Mutations in a minibinder directed at Aeropyrum Rpo7

The target was the DNA-directed RNA polymerase subunit Rpo7 from Aeropyrum.

Target sequence: MYYEYVVEEWIGMEPASIYSSEDLDKAALEHLRRLEGRIDEEMGVIVAVLDAKIVGDGVIPPVGGDPSIYYPVRYRVLAFKPVQLEVVRGVVTRADDFGLVVNLGPLDGKVHRSQIMDEGVELLPDRSGFVGLASKREIRVGDVVRARVVHVSKPSRTAQIIGIGLTMRQPYLGKEEWLAAEAKRG

Starting binder, the first reference: QREFSARSKRRIPSPADDIAEQLQDRLTTLAAEEVASDPKYPSRTMQEKIQLIKELVREMRARGLLQ

Predicted complex (target, then binder):
């Protein structure tokens, strides 16, 4: 889900951006926005850099070749990270013979067809979703669902995509329309 | 000279977990509306989806719903 992090680290900044700025904190914030959209191993997907504050004097590296001036910066980020066992809310964006793709925000998760309902399911002829063979209930592209994260593949040094496995075969999971109907009954 | 050196990144959970749920709920509603109105939404890149999220975050901060 979404988490807020406070990060403190040394940030190398180009002299031109430093000298052209009347506000070093704003310059640091603008520089740090290049992190937005990157995947961090601890935080997940960095969605937004919310603010930044320079908290000490700039230093120049003792070894040449790097023209940057390094500042100790405290900055705040909003990150998205799927966590195993958490219940998430998403929108079905695709259905195929494998199952469903569910958008969770910046990332998608997959629900294997065996994990859609606590019954056998069949892909609809137009491939817009699945139907439960016993209940005849349908789940389609565009539906809002609740699912549990059952698998998260960690990014490797070469992988840039987090793999997310989901299930809806547990109590209080599935299409939210069904869950709302059950809540009204009591 | 300075003790603020290579400090490790720190994770501070939001003190208001309902804010994180509100963000997810609003983003899910936005995504459902986009899927209904734009058949190309499922093919949008992660970067394009992040731009929508950033716009919502800015709006929530302006309303005082997200600090």
């Amino acid at each position: 889900m979404y988490y807020e992090y406070v990060v403190e680290e040394w940030i190398g900044m180009e002299p031109a951006s430093i000298y052209s700025s009347e506000d070093l904190d704003k310059a640091a914030l603008e520089h740090l926005r290049r992190l937005e959209g990157r995947i961090d191993e601890e935080m997940g997907v960095i969605v937004a850099v919310l603010d930044a504050k320079i908290v000490g004097d700039g230093v120049i590296p003792p070894v040449g070749g790097d023209p940057s001036i390094y500042y100790p910066v405290r900055y705040r980020v909003l990150a998205f990270k799927p966590v195993q066992l958490e219940v998430v809310r998403g929108v079905v964006t695709r259905a195929d013979d494998f199952g469903l793709v569910v958008n969770l925000g910046p990332l998608d998760g997959k629900v294997h067809r065996s994990q859609i309902m606590d019954e056998g399911v069949e892909l609809l002829p137009d491939r817009s979703g699945f139907v439960g063979l016993a209940s005849k209930r349908e789940i389609r592209v565009g539906d809002v669902v609740r699912a549990r994260v059952v698998h998260v593949s960690k990014p490797s040094r070469t992988a840039q995509i987090i793999g997310i496995g989901l299930t809806m075969r547990q109590p209080y999971l599935g299409k939210e329309e069904w869950l709302a109907a059950e809540a009204k009954r009591g | 000279q300075r003790e603020f050196s290579a400090r490790s990144k720190r994770r501070i959970p939001s003190p208001a977990d309902d804010i994180a749920e509100q963000l997810q709920d609003r983003l899910t509603t936005l995504a459902a509306e986009e899927v209904a109105s734009d058949p190309k939404y499922p093919s949008r890149t992660m970067q394009e989806k992040i731009q929508l999220i950033k716009e919502l975050v800015r709006e929530m901060r302006a309303r005082g719903l997200l600090q």

All structures and binding outcomes described here were computed, not measured.

The first step, K9F, replaced a binder loop lysine that lay against the target's Val7 and formed a salt bridge with its Asp40. In our computational screen, it was predicted to leave binding essentially unchanged. The ring met target Tyr5, Val7, Glu42 and Met43, perhaps offsetting the lost charge pair.

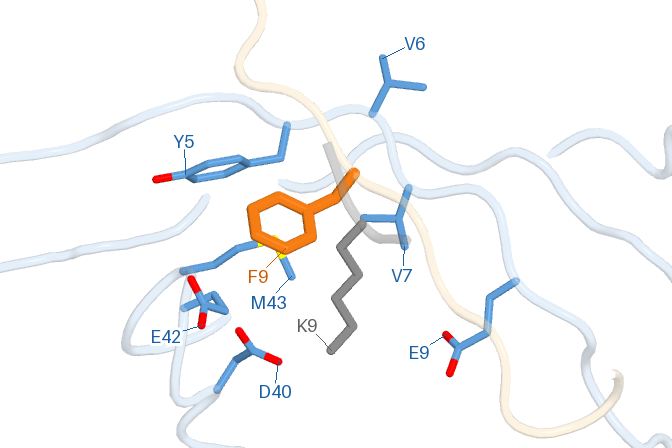
K9F near target Tyr5, Val7, Asp40, Glu42 and Met43, with the old side chain gray, the new one orange and target residues blue. The close-ups each come from a single predicted structure, whose polar contacts are dashed; the text goes by what most predictions agree on, which may be fewer bonds.

S5E+I53K altered a loop serine that grazed target Trp10 and a second-helix isoleucine seated on target Val47, Gly105 and Pro106. The pair severely compromised predicted affinity. Glu5 only brushed target Glu8, while Lys53 hydrogen-bonded to the target's Pro106 backbone but left Val47. Placing a charge on this nonpolar patch was a plausible, though untested, cause.

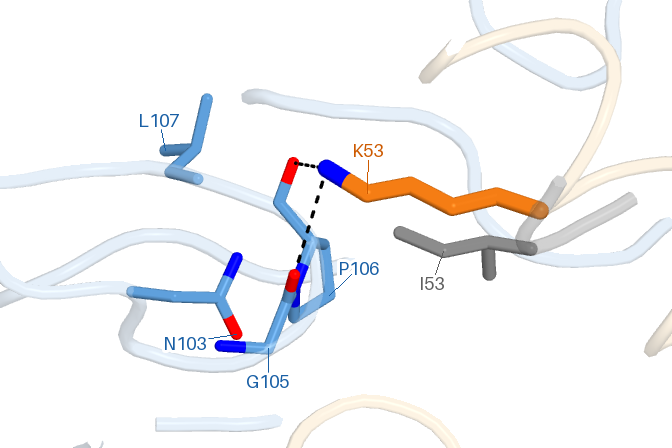
I53K near target Gly105 and Pro106, with the old binder superimposed on the new pose.

R11L+I50V changed a strand arginine touching target Tyr3 and Tyr5, with a hydrogen bond to the latter, and a second-helix isoleucine on target Val47 and Pro106. The modelled variant seemed to bind about as strongly as the reference. Leu11 retained target Tyr5 and Val50 met target Gly37 and Val47, suggesting that nonpolar contact sufficed at both positions.

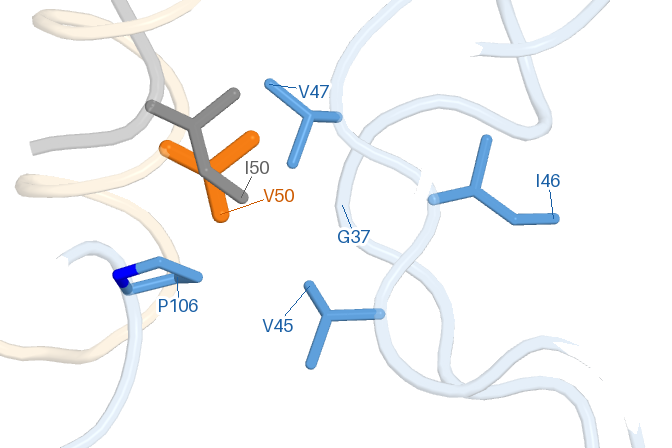
I50V near target Gly37, Val47 and Pro106.

R11Q+L27Q+I50F revisited that arginine and isoleucine, along with a first-helix leucine resting on target Tyr2. Once these mutations were introduced, the predicted interaction weakened sharply. No reliable pose emerged, so contacts could not explain the loss.

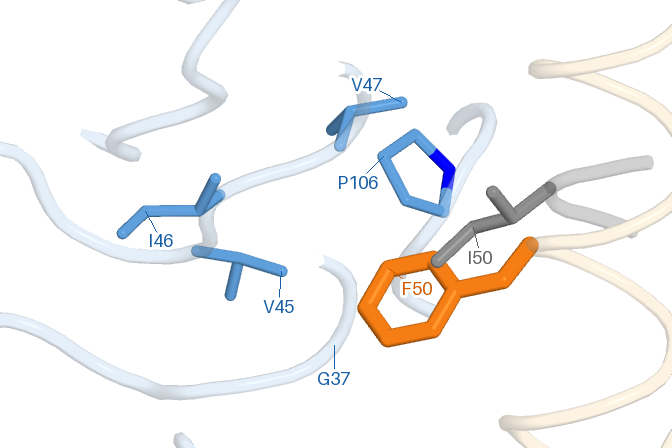
I50F near target Val45, Val47 and Pro106.

R11W+I12Y put aromatic rings in place of the same arginine and its strand neighbour, which lay on target Val6. The predicted effect on binding was neutral. Trp11 found no stable partner and Tyr12 only skimmed target Glu4, so the added bulk apparently went unused.

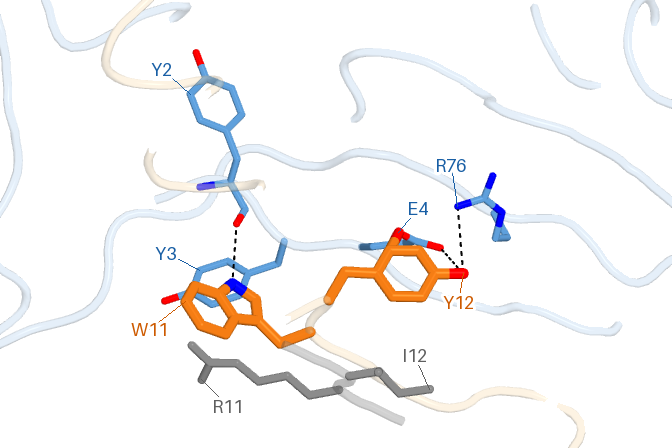
R11W+I12Y near target Tyr2, Tyr3 and Glu4, with the old binder superimposed on the new pose.

A31V+P42A altered a first-helix alanine just within reach of target Val91 and Asn103, and a loop proline on target Thr93. The screen predicted stronger binding, and the variant became the reference. Val31 now sat firmly against both target residues, while Ala42 kept the proline's contact. The valine probably filled spare space, although neither mutation was tested alone.

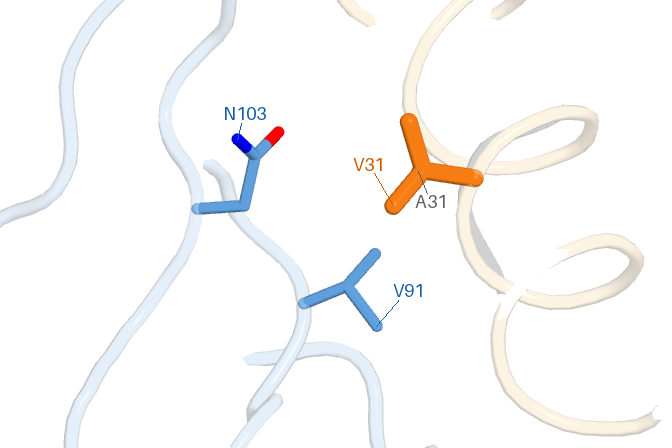
A31V beside target Val91 and Asn103.

A6R+L27N replaced a loop alanine whose backbone paired with target Glu8, and Leu27, by then in only slight contact with target Tyr2 and Gly105. Predicted affinity was badly compromised, and no dependable pose was found. Both variants with a polar residue 27 had fared poorly, hinting that the leucine supported the binder's fold, but both carried other mutations.

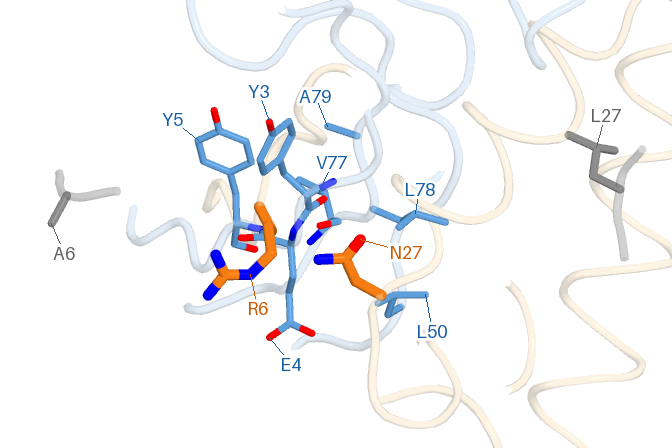
A6R+L27N with target Tyr3, Glu4, Tyr5 and Leu78, the variant superimposed on the earlier design's pose.

A6E+I12L+Q67S changed the same alanine, Ile12 (now on target Tyr2 and Leu78) and the terminal glutamine, whose backbone hydrogen-bonded to target Arg76. In the model, this variant appeared to bind about as well as the reference. Leu12 moved to target Glu4, while Glu6 and Ser67 made only glancing contacts, suggesting that the original interactions were dispensable.

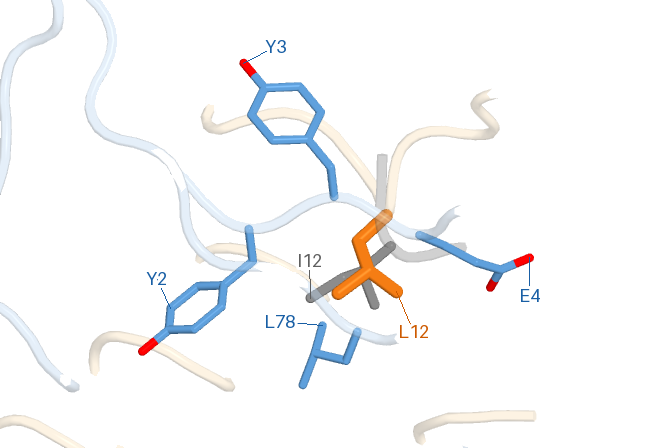
I12L near target Tyr2, Glu4 and Leu78.

K49N replaced a second-helix lysine that formed a salt bridge with target Asp108. With this mutation, the predicted interaction persisted largely unaltered. Asn49 hydrogen-bonded to the target backbone at Gly105 and Pro106, which may have compensated.

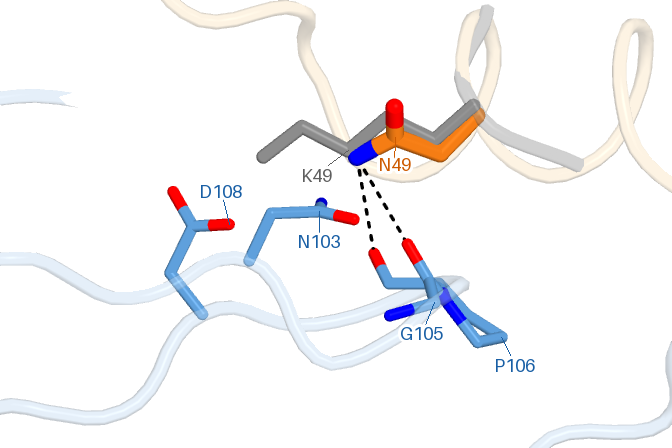
K49N near target Gly105, Pro106 and Asp108.

A16L+T28N+A32R changed a loop alanine with no steady partner and two first-helix residues: a threonine on target Arg89 and Val91, and an alanine on Val91. The predicted effect was an improvement, and all three mutations entered the reference. Leu16 brushed target Glu4 and Asn28 retained Val91. Arg32 lay across target Val91 and Val144 and hydrogen-bonded to the Gly142 backbone. That pairing of a long aliphatic stem with a polar tip may have helped, but its contribution was not isolated.

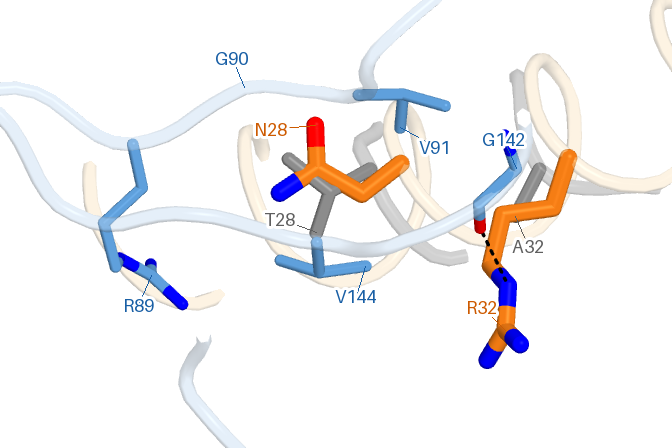
T28N+A32R near target Arg89, Val91, Gly142 and Val144.

L23I+M46E altered a first-helix leucine on target Tyr2 and a second-helix methionine nestled among target Ile39, Val45, Pro106 and Leu107. Our screen predicted weaker binding. Ile23 kept its contact, whereas Glu46 left the cluster for target Ile161, probably because a carboxylate is costly to bury among nonpolar groups.

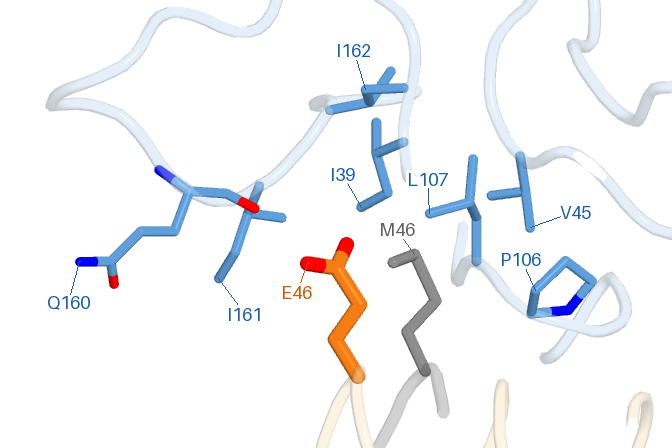
M46E near target Ile39, Val45, Pro106, Leu107 and Ile161.

A20Q lengthened a first-helix residue that had no consistent target contact. The mutation spared predicted affinity. Gln20 lay against target Tyr2 and hydrogen-bonded to its backbone, but these additions brought no evident gain.

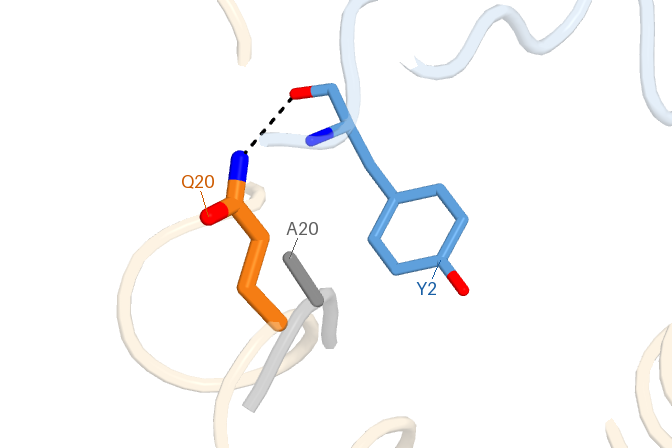
A20Q beside target Tyr2.

E21N+K49D replaced a first-helix glutamate whose backbone hydrogen-bonded to target Arg89, and Lys49, which touched target Pro106 and paired with Asp108. The modelled variant seemed to bind far less strongly than the reference. Asn21 scarcely reached target Arg89, and Asp49 touched only Gly105. Since uncharged asparagine had been tolerated at position 49, repulsion from target Asp108 was a likely factor, though E21N may have contributed.

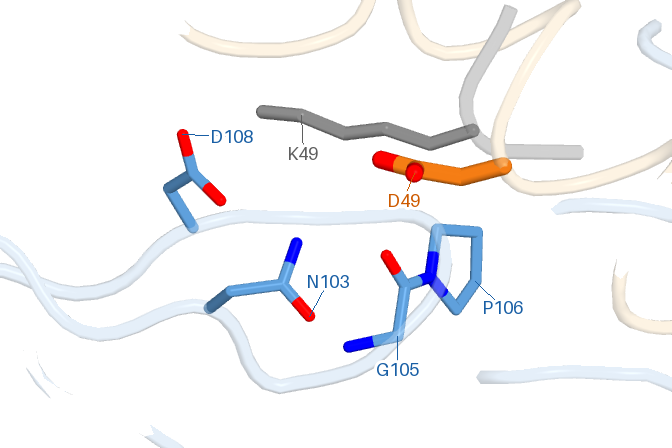
K49D near target Gly105, Pro106 and Asp108.

F4H+I12T changed a loop phenylalanine set among target Glu8, Glu9, Trp10, Val55, Pro72 and Val73, and Ile12, then lying along target Tyr2 to Glu4. After these mutations, the computed interaction remained much the same. His4 kept only target Trp10, and Thr12 lightly touched target Glu4 and Val6. The phenylalanine's broad contact evidently mattered less than it appeared to.

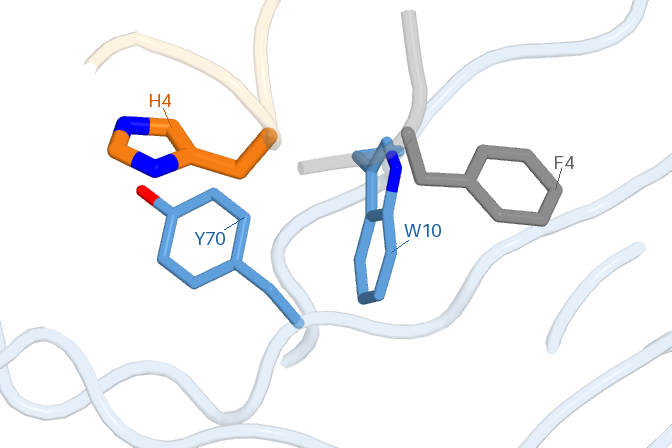
F4H near target Trp10 and Tyr70, with the old binder superimposed on the new pose.

F4L+K49I made that phenylalanine aliphatic, along with the lysine paired with target Asp108. The predicted effect, judged against the reference, was a reduction in binding. Leu4 met target Trp10, Pro61 and Tyr70, while Ile49 rested on target Gly105 and Pro106. Isoleucine offered neither lysine's salt bridge nor asparagine's hydrogen bonds, a possible explanation, although the loss of the ring at position 4 could not be excluded.

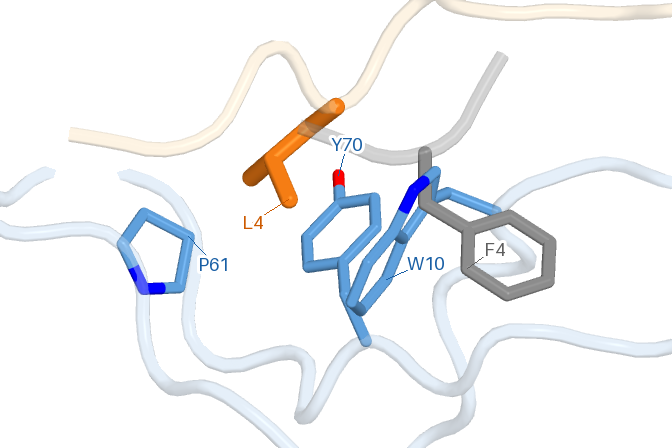
F4L near target Trp10, Pro61 and Tyr70, with the old binder superimposed on the new pose.

R11I replaced the strand arginine, which by then touched only target Tyr3. In the screen, it was predicted to strengthen binding, and it joined the reference. Ile11 settled among target Tyr5, Val7, Glu42 and Met43, and the binder's Arg10 gained backbone pairing with target Glu8. A β-branched side chain probably suited both the strand and this largely nonpolar patch. Leucine and tryptophan had brought no gain, albeit alongside other mutations in an earlier design.

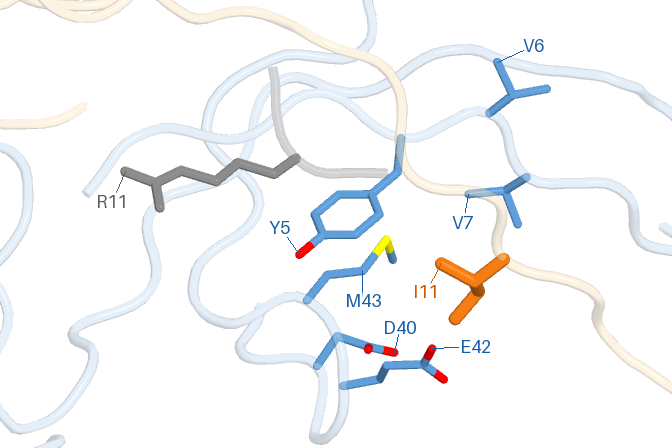
R11I near target Tyr5, Val7, Glu42 and Met43, with the old binder superimposed on the new pose.

Q1R+S14R changed the first residue, which had no stable contact, and a loop serine hydrogen-bonded to target Glu4 through both backbone and side chain. The pair left predicted affinity about the same. Arg1 remained unengaged, while Arg14 touched target Glu4 and Val6 and preserved the backbone pairing, which was probably what counted.

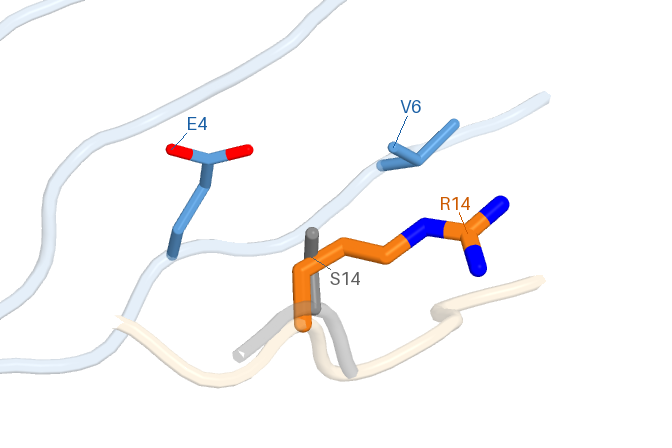
S14R beside target Glu4 and Val6.

The best design carried R11I+A16L+T28N+A31V+A32R+P42A and was predicted to bind far more strongly than the starting binder, with a confidently modelled interface.

Final sequence: QREFSARSKRIIPSPLDDIAEQLQDRLNTLVREEVASDPKYASRTMQEKIQLIKELVREMRARGLLQ

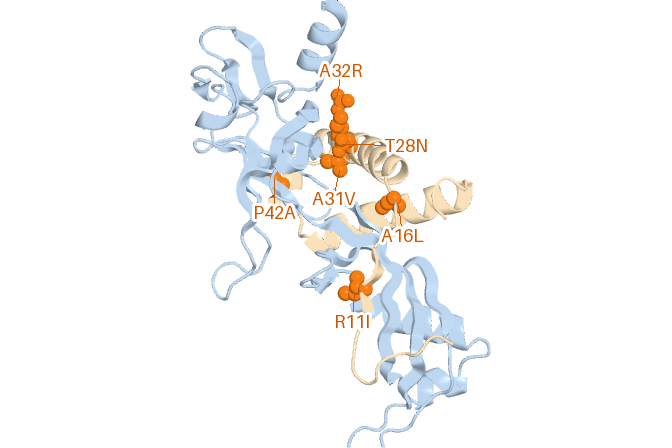
The final complex, with the target pale blue, the binder pale orange and side chains that differ from the start as orange spheres.

Overall, the predictions favored a binder strand paired with the target from Glu4 to Glu8, with isoleucine at binder position 11 facing target Tyr5, Val7 and Met43. On the first helix, they favored Val31 and Arg32 covering target Val91 and its neighbours, although both arrived with other mutations. On the second, they favored nonpolar residues at 46, 50 and 53 against target Val45, Val47, Pro106 and Leu107, and lysine or asparagine at 49, near target Asp108. Binder positions 1, 9, 12, 14, 20 and 67 tolerated the changes tried. On evidence from combined mutations, the predictions argued against Glu46, Lys53, aspartate or isoleucine at 49, and polar replacements for Leu27.